User: What surface does this nanobody cover on its target, a DUF4325 domain-containing protein from Nitrospinota?

Target: MKIKLAEVIGEQLASIDDGKKLFDLLMPVMKEKQNAVLDLSGVKTLLTPFLHGGIGPLFDFYDKGMIMARLSIANASAEQLKKINEYIDNTDRRDTQSTHREIMEDLFDEDDLNDLGM

Starting nanobody: QVQLQESGGGLVQAGGSLRLSCAASGSISSDAYWTWYRQAPGKQREWVATMDPGGGLEYASSVEGRFTLSRDNAKNTVYLQMNSLKPEDTAVYYCNLETLDDNYWGQGTQVTVSS

Folding the sequences together gives this model.
């Protein structure tokens, strides 16, 4: 699925609310284990709040490896690509470290691995 | 509910400086992004500067090196220090506070830079 961000969302990708429009497009793709190509042609501004709204919430469900396997970037400047990679790296380190530790601690502290199938 | 109040706008000559303030009333989530936008008459709203929750800063290329965004957590206030002002900086400046769940805007403060 190719998503032309400037056409679908706008040339100034600055807000979390605009990012949520991207998230709404990506979540079905991730659920169906399909690939998405983000086309940055015509994008003049790409900011962290946009990435936080669009890509950040995917980390609640998928790790960095899964997101990177499904998500490709096209027609990005070197600066834009660096910003996307840095956001994913920074977010993965924070969320993965905190989430893995909390999950592991909860799992080990819960002798009742109940009907959760964990 | 958060309310945002901008202040510090006014009339200044080119080359001058102004410091805008945006004070938030109410509780602010620790995951908030603070953003300044500006809008000149007849133009689309333009992004100016953003501070992420960890304090990371980004600036529009048109203002980078001239504008500085800072925060006082004790006062729930962000500041935009605007130096070396140009007539093209003339606009209404809007403060925005945004999280995944919330999006708050101030009423705006006028900045006018005379040549």
């Amino acid at each position: 699925m190719k998503i032309k961000l400037a056409e679908v969302i706008g040339e100034q990708l600055a807000s979390i609310d605009d990012g949520k429009k991207l998230f709404d497009l990506l979540m079905p793709v991730m659920k169906e284990k399909q690939n998405a190509v983000l086309d940055l042609s015509g994008v003049k501004t790409l900011l962290t709040p946009f990435l936080h709204g669009g890509i950040g919430p995917l980390f609640d469900f998928y790790d960095k490896g899964m997101i990177m396997a499904r998500l490709s970037i096209a027609n990005a400047s070197a600066e834009q690509l660096k910003k996307i990679n840095e956001y994913i790296d920074n977010t993965d380190r924070r969320d993965t470290q905190s989430t893995h530790r909390e999950i592991m601690e909860d799992l080990f502290d819960e002798d009742d691995l109940n009907d959760l199938g964990m | 509910q958060v309310q945002l109040q901008e202040s510090g706008g006014g009339l200044v000559q080119a080359g001058g400086s102004l410091r805008l303030s945006c004070a938030a009333s109410g509780s602010i989530s620790s995951d908030a992004y603070w953003t300044w936008y500006r809008q000149a008459p007849g133009k689309q709203r333009e992004w100016v500067a953003t501070m992420d929750p960890g304090g990371g800063l980004e600036y529009a290329s048109s203002v980078e090196g001239r504008f500085t965004l800072s925060r006082d957590n004790a006062k729930n206030t962000v500041y935009l220090q605007m130096n070396s002002l140009k007539p093209e900086d003339t606009a209404v400046y809007y403060c925005n506070l945004e999280t995944l769940d919330d999006n708050y805007w101030g009423q705006g403060t006028q900045v006018t830079v005379s040549s």

Model: It covers a largely helical patch, where target I16, L47, T48, P49 and H52 offer packing surface and D17, K20 and K83 supply charges. Every structure and outcome here is computed, and none is measured. Numbering runs sequentially along each chain, without an antibody scheme.

User: What happens with the binder mutations D101E and N103S?

Model: Both sit in CDR3, where D101 grazes target K20 and N103 hydrogen-bonds to target D17. The candidate ranks about the same, so the starting design remains the incumbent, the best so far. E101 still only brushes K20, and S103 hardly reaches D17. That hydrogen bond may be dispensable, though the paired mutation could mask a cost.

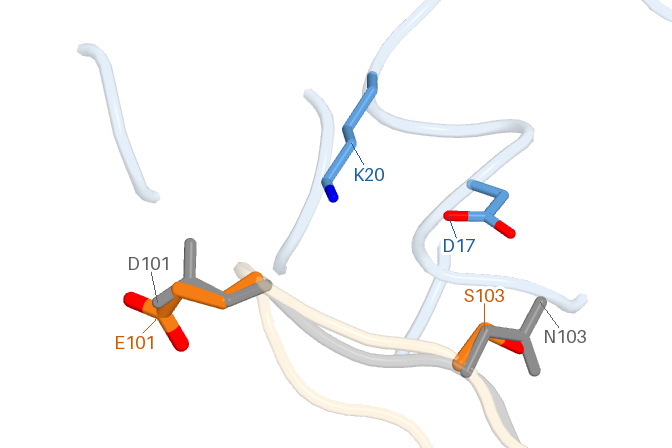
D101E and N103S beside target D17 and K20, with old side chains gray, new ones orange and target residues blue. Dashes in these pictures mark polar contacts in a single prediction; the discussion ignores those that don't recur across predictions.

User: What about L100D?

Model: L100, in CDR3, rests against target H52, and its backbone hydrogen-bonds to target K20. Predicted binding is far weaker, and no reliable pose emerges. Aspartate keeps the same backbone, so the likely cause is the exchange of nonpolar packing for a charge.

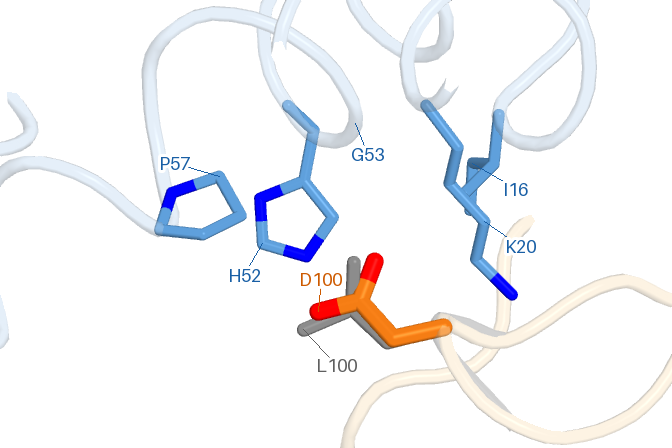
L100D laid onto the incumbent's pose, with target I16, K20, H52, G53 and P57.

User: And T99N, next door?

Model: T99 makes only glancing contact with target I16. This candidate ranks better and becomes the incumbent, so N99 carries forward. The asparagine touches I16 just as lightly, while binder E58 loses a hydrogen bond to target T48. These contacts do not explain the gain.

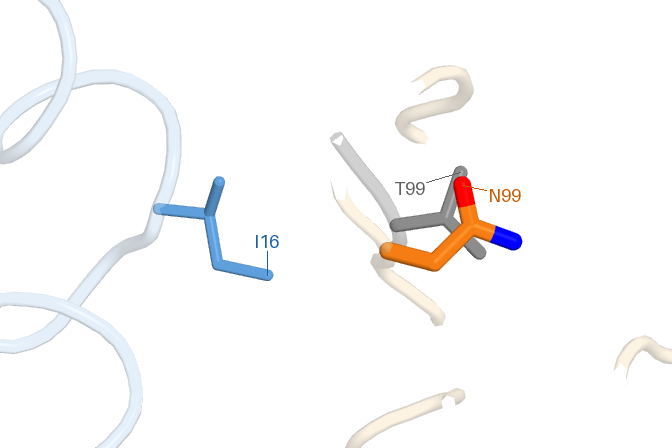
T99N beside target I16.

User: How does Y33L fare?

Model: Y33, in CDR1, lies against target I16, T48, P49 and H52. Computed binding goes down sharply, and the complex has no dependable arrangement. Leucine is hydrophobic but probably cannot span this surface as the broad aromatic ring does.

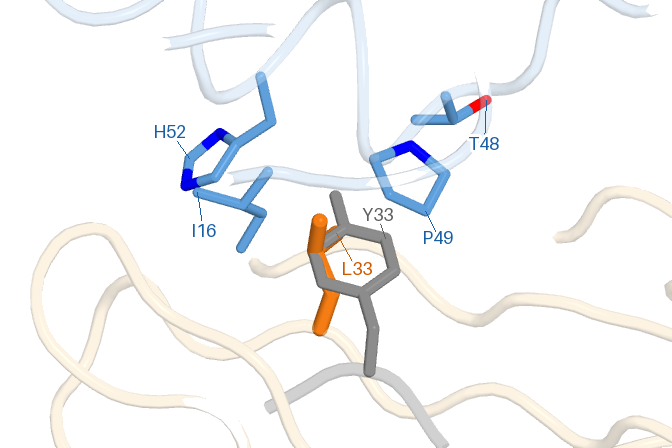
Y33L with target I16, T48, P49 and H52.

User: What does E98A do?

Model: E98, in CDR3, nestles against target S15 and I16 and hydrogen-bonds to the backbone of I16 and D17, despite D17's like charge. The mutation is computed to be highly unfavorable, leaving the binder's placement uncertain. Backbone NH groups near a helix's start often welcome a carboxylate, and alanine presumably forfeits that anchor.

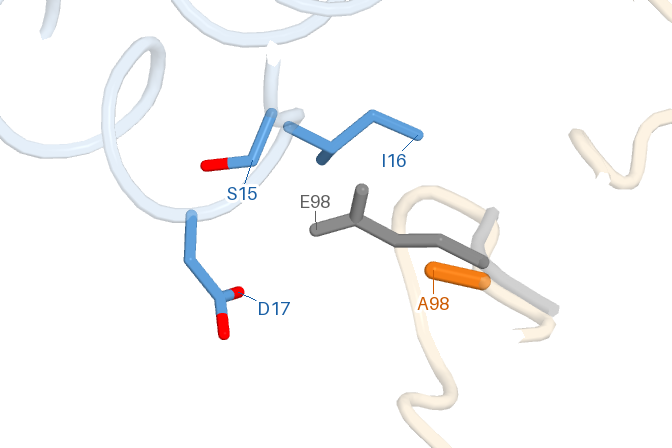
E98A with target S15, I16 and D17.

User: What about Y33D?

Model: This replaces the ring that contacts target I16, T48, P49 and H52. The candidate ranks far worse than the incumbent and yields no trustworthy pose. Aspartate likely covers too little surface, and its charge is costly to shield from water.

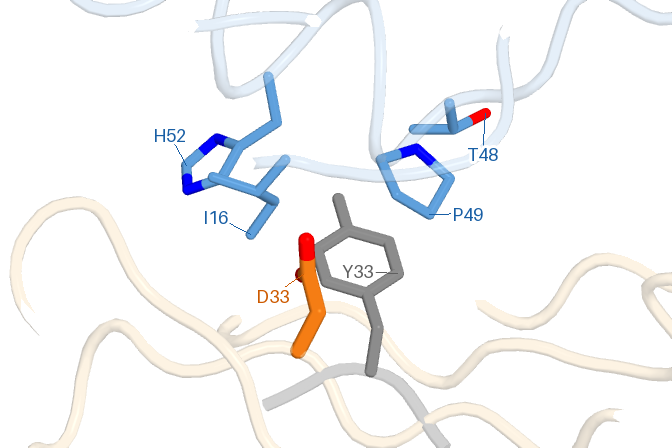
Y33D with target I16, T48, P49 and H52.

User: And Y33L together with N99R?

Model: Y33 spans the target patch around P49, while N99 skims target I16. Predicted binding is much weaker, with no clear docking position. Y33L alone already does comparable damage, so arginine evidently fails to rescue it, and its own effect stays unknown.

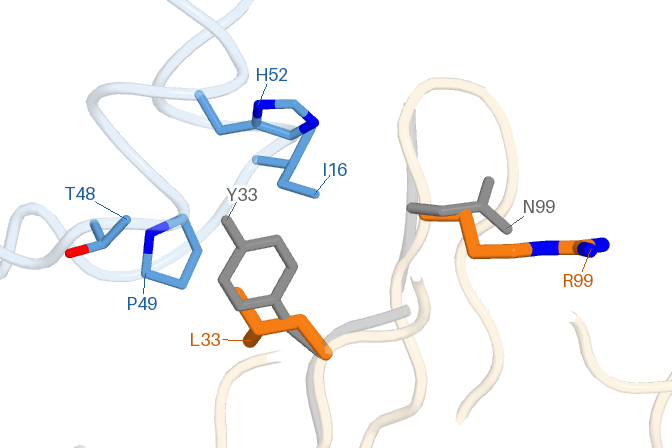
Y33L and N99R laid onto the incumbent's pose, with target I16, T48, P49 and H52.

User: How does E98L compare with the incumbent?

Model: E98 holds the target backbone at I16 and D17 while sitting near D17's negative charge. Computed binding goes down. The pose shifts, and L98 settles against target I16, P49 and H52. Binder T50 gains packing with target L47, but binder Y33 leaves I16 and H52, and framework R45 loses its backbone hydrogen bond to target Q12. As with alanine, removing the charge repulsion apparently cannot repay the lost hydrogen bonds.

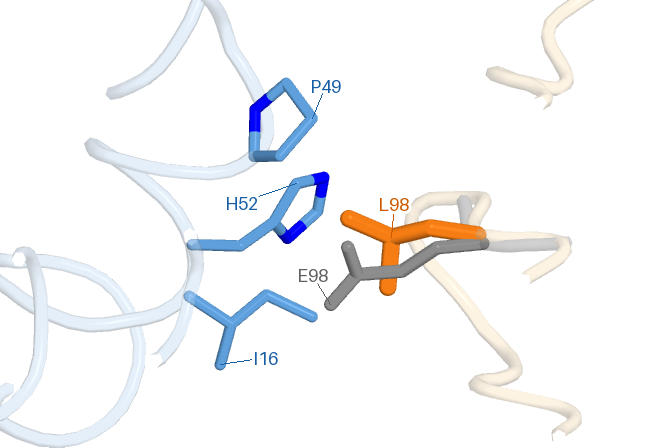
E98L with target I16, P49 and H52, the old binder laid onto the new pose.

User: What follows from D52A with N103H?

Model: Binder D52, in CDR2, has no steady target contact, and N103 hydrogen-bonds to target D17. The pair ranks far worse. A52 makes no lasting contact either, while H103 keeps the bond and adds packing against D17. Binder E58 regains hydrogen bonds to target T48, but binder E98 loses its bond to D17's backbone. Histidine may disturb that anchor, or D52 may support the shape of its loop; this candidate cannot separate the two.

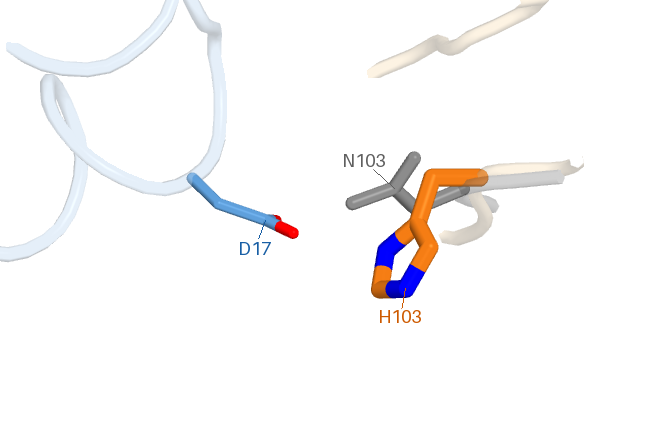
N103H beside target D17.

User: What about Y33R?

Model: The tyrosine's target partners are again I16, T48, P49 and H52. Arginine is computed to be strongly unfavorable, and no convincing pose appears. It has ample length, but a flexible, charged chain is probably a poor substitute for the ring.

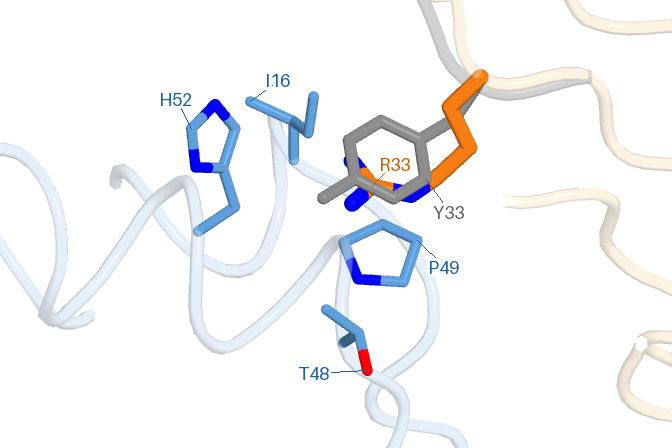
Y33R laid onto the incumbent's pose, with target I16, T48, P49 and H52.

User: And Y33V with N103G?

Model: Y33 covers target P49 and its neighbors, and N103 bonds to target D17. Computed binding drops steeply, with no reliable pose to inspect. Losing the ring could be enough, judging by the other Y33 mutations, though glycine also removes a hydrogen-bonding side chain and may loosen CDR3.

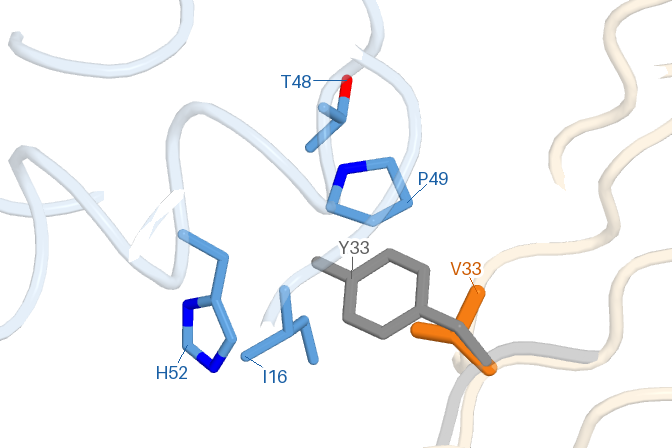
Y33V laid onto the incumbent's pose, with target I16, T48, P49 and H52.

User: How do E58Y and L100D do together?

Model: In the incumbent, CDR2's E58 leans on target L47 and forms a salt bridge with target K83, while L100 contacts target H52 and K20. Predicted binding is weaker. In a shifted pose, Y58 keeps L47 but lacks the salt bridge, and D100 forms one with target R94.

Binder Y33 gains a hydrogen bond to target T48, binder Y37 meets target S15, and binder R45 pairs with target D17. However, Y33 loses target I16 and H52, and R45 loses its bond to target Q12. The new contacts seem not to make up for the old ones, and the cost cannot be divided between the mutations.

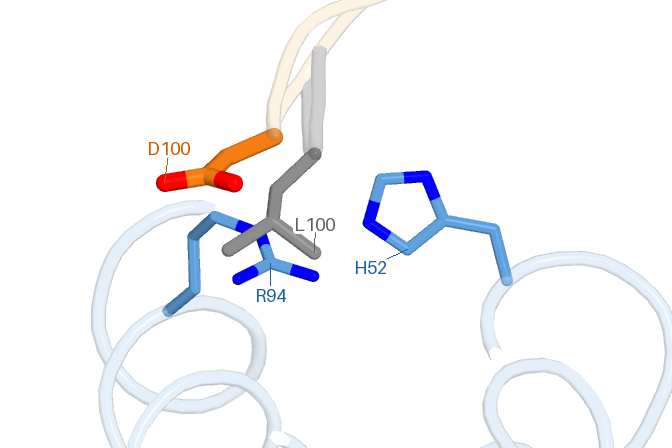
L100D with target H52 and R94, the old binder laid onto the new pose.

User: What about Y33T with L100A?

Model: Both original residues press against target H52, and Y33 also covers target I16, T48 and P49. The candidate ranks far worse and cannot be placed with confidence. Shrinking both side chains probably strips away the packing around H52, though neither mutation is tested alone.

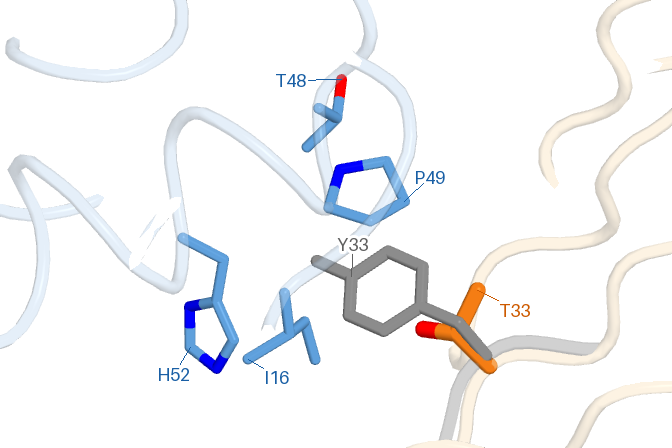
Y33T laid onto the incumbent's pose, with target I16, T48, P49 and H52.

User: And T50L with G56P?

Model: Both are in CDR2. In the incumbent, T50 only brushes target L47 and P49, and G56 has no steady target contact. Predicted binding is stronger, and this candidate becomes the incumbent, carrying both mutations forward. L50 now packs against L47 and P49, P56 makes no lasting contact, and binder W47 loses its packing with target A14. Leucine plausibly fits this nonpolar spot better, and proline may stiffen the loop, but neither can take sole credit.

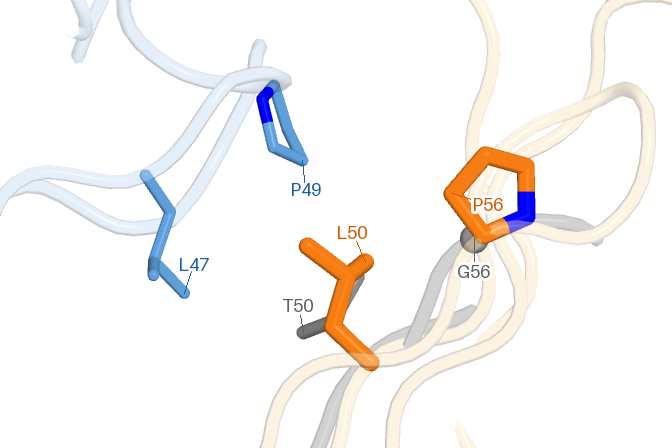
T50L and G56P with target L47 and P49.

User: What happens with D52Q and E58F?

Model: Binder D52 now grazes target T48, and E58 makes its salt bridge with target K83. Computed binding goes down a long way. The binder adopts a different pose, with Q52 against target S15 and hydrogen-bonded to target D17 and the I16 backbone, and F58 lying on I16 and D17. Both occupy the area that binder E98 holds in the incumbent, which suggests a poorer substitute arrangement. Either mutation could be responsible.

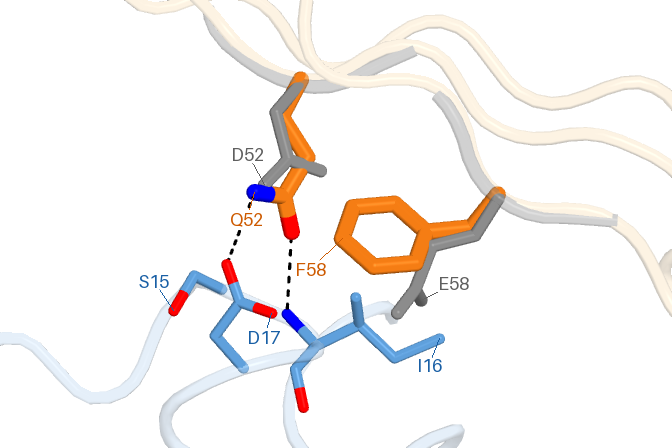
D52Q and E58F with target S15, I16 and D17, the old binder laid onto the new pose.

User: What about D52P with E58D?

Model: These start from the same light contact with target T48 and salt bridge with target K83. The pair is computed to be very unfavorable, and no credible pose results. Aspartate keeps the charge but may fall short of K83, while proline may distort CDR2.

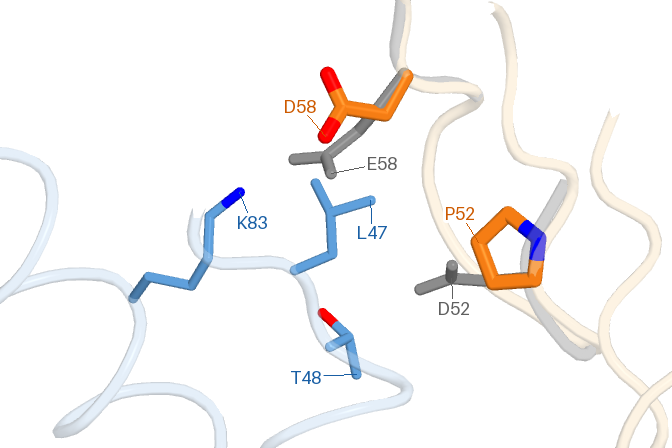
D52P and E58D laid onto the incumbent's pose, with target L47, T48 and K83.

User: Which design is best overall?

Model: The incumbent carrying T50L, G56P and T99N. It ranks far better than the start, and its predicted interface is moderately confident.

Final nanobody: QVQLQESGGGLVQAGGSLRLSCAASGSISSDAYWTWYRQAPGKQREWVALMDPGGPLEYASSVEGRFTLSRDNAKNTVYLQMNSLKPEDTAVYYCNLENLDDNYWGQGTQVTVSS

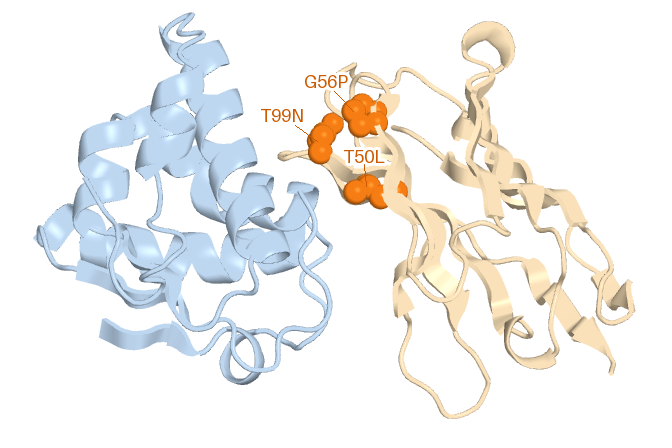
The whole final complex, with the target pale blue, the binder pale orange and the side chains from T50L, G56P and T99N as orange spheres.

User: What does this target want from a binder?

Model: The predictions favor tyrosine at binder position 33, spanning target I16, T48, P49 and H52. They favor glutamate at 98 to hold the target backbone at I16 and D17, even beside a like charge, and leucine at 100 against target H52. Leucine at 50, covering target L47 and P49, is favored together with proline at 56. Asparagine at 99 helps for reasons the contacts leave open.

Around this core, binder E58 pairs with target K83 and binder N103 bonds to target D17, though neither is tested alone. The framework contributes backbone hydrogen bonds from R45 and W47 to target Q12, and W47 rests on target T45 and L47.

The predictions argue against smaller or charged replacements for binder Y33, although other aromatics are untested. They also disfavor nonpolar residues at 98, aspartate at 100, and changing binder D52 and E58 together. New contacts deserve caution when they move the pose, since every candidate that docks in a shifted or different position has weaker predicted binding.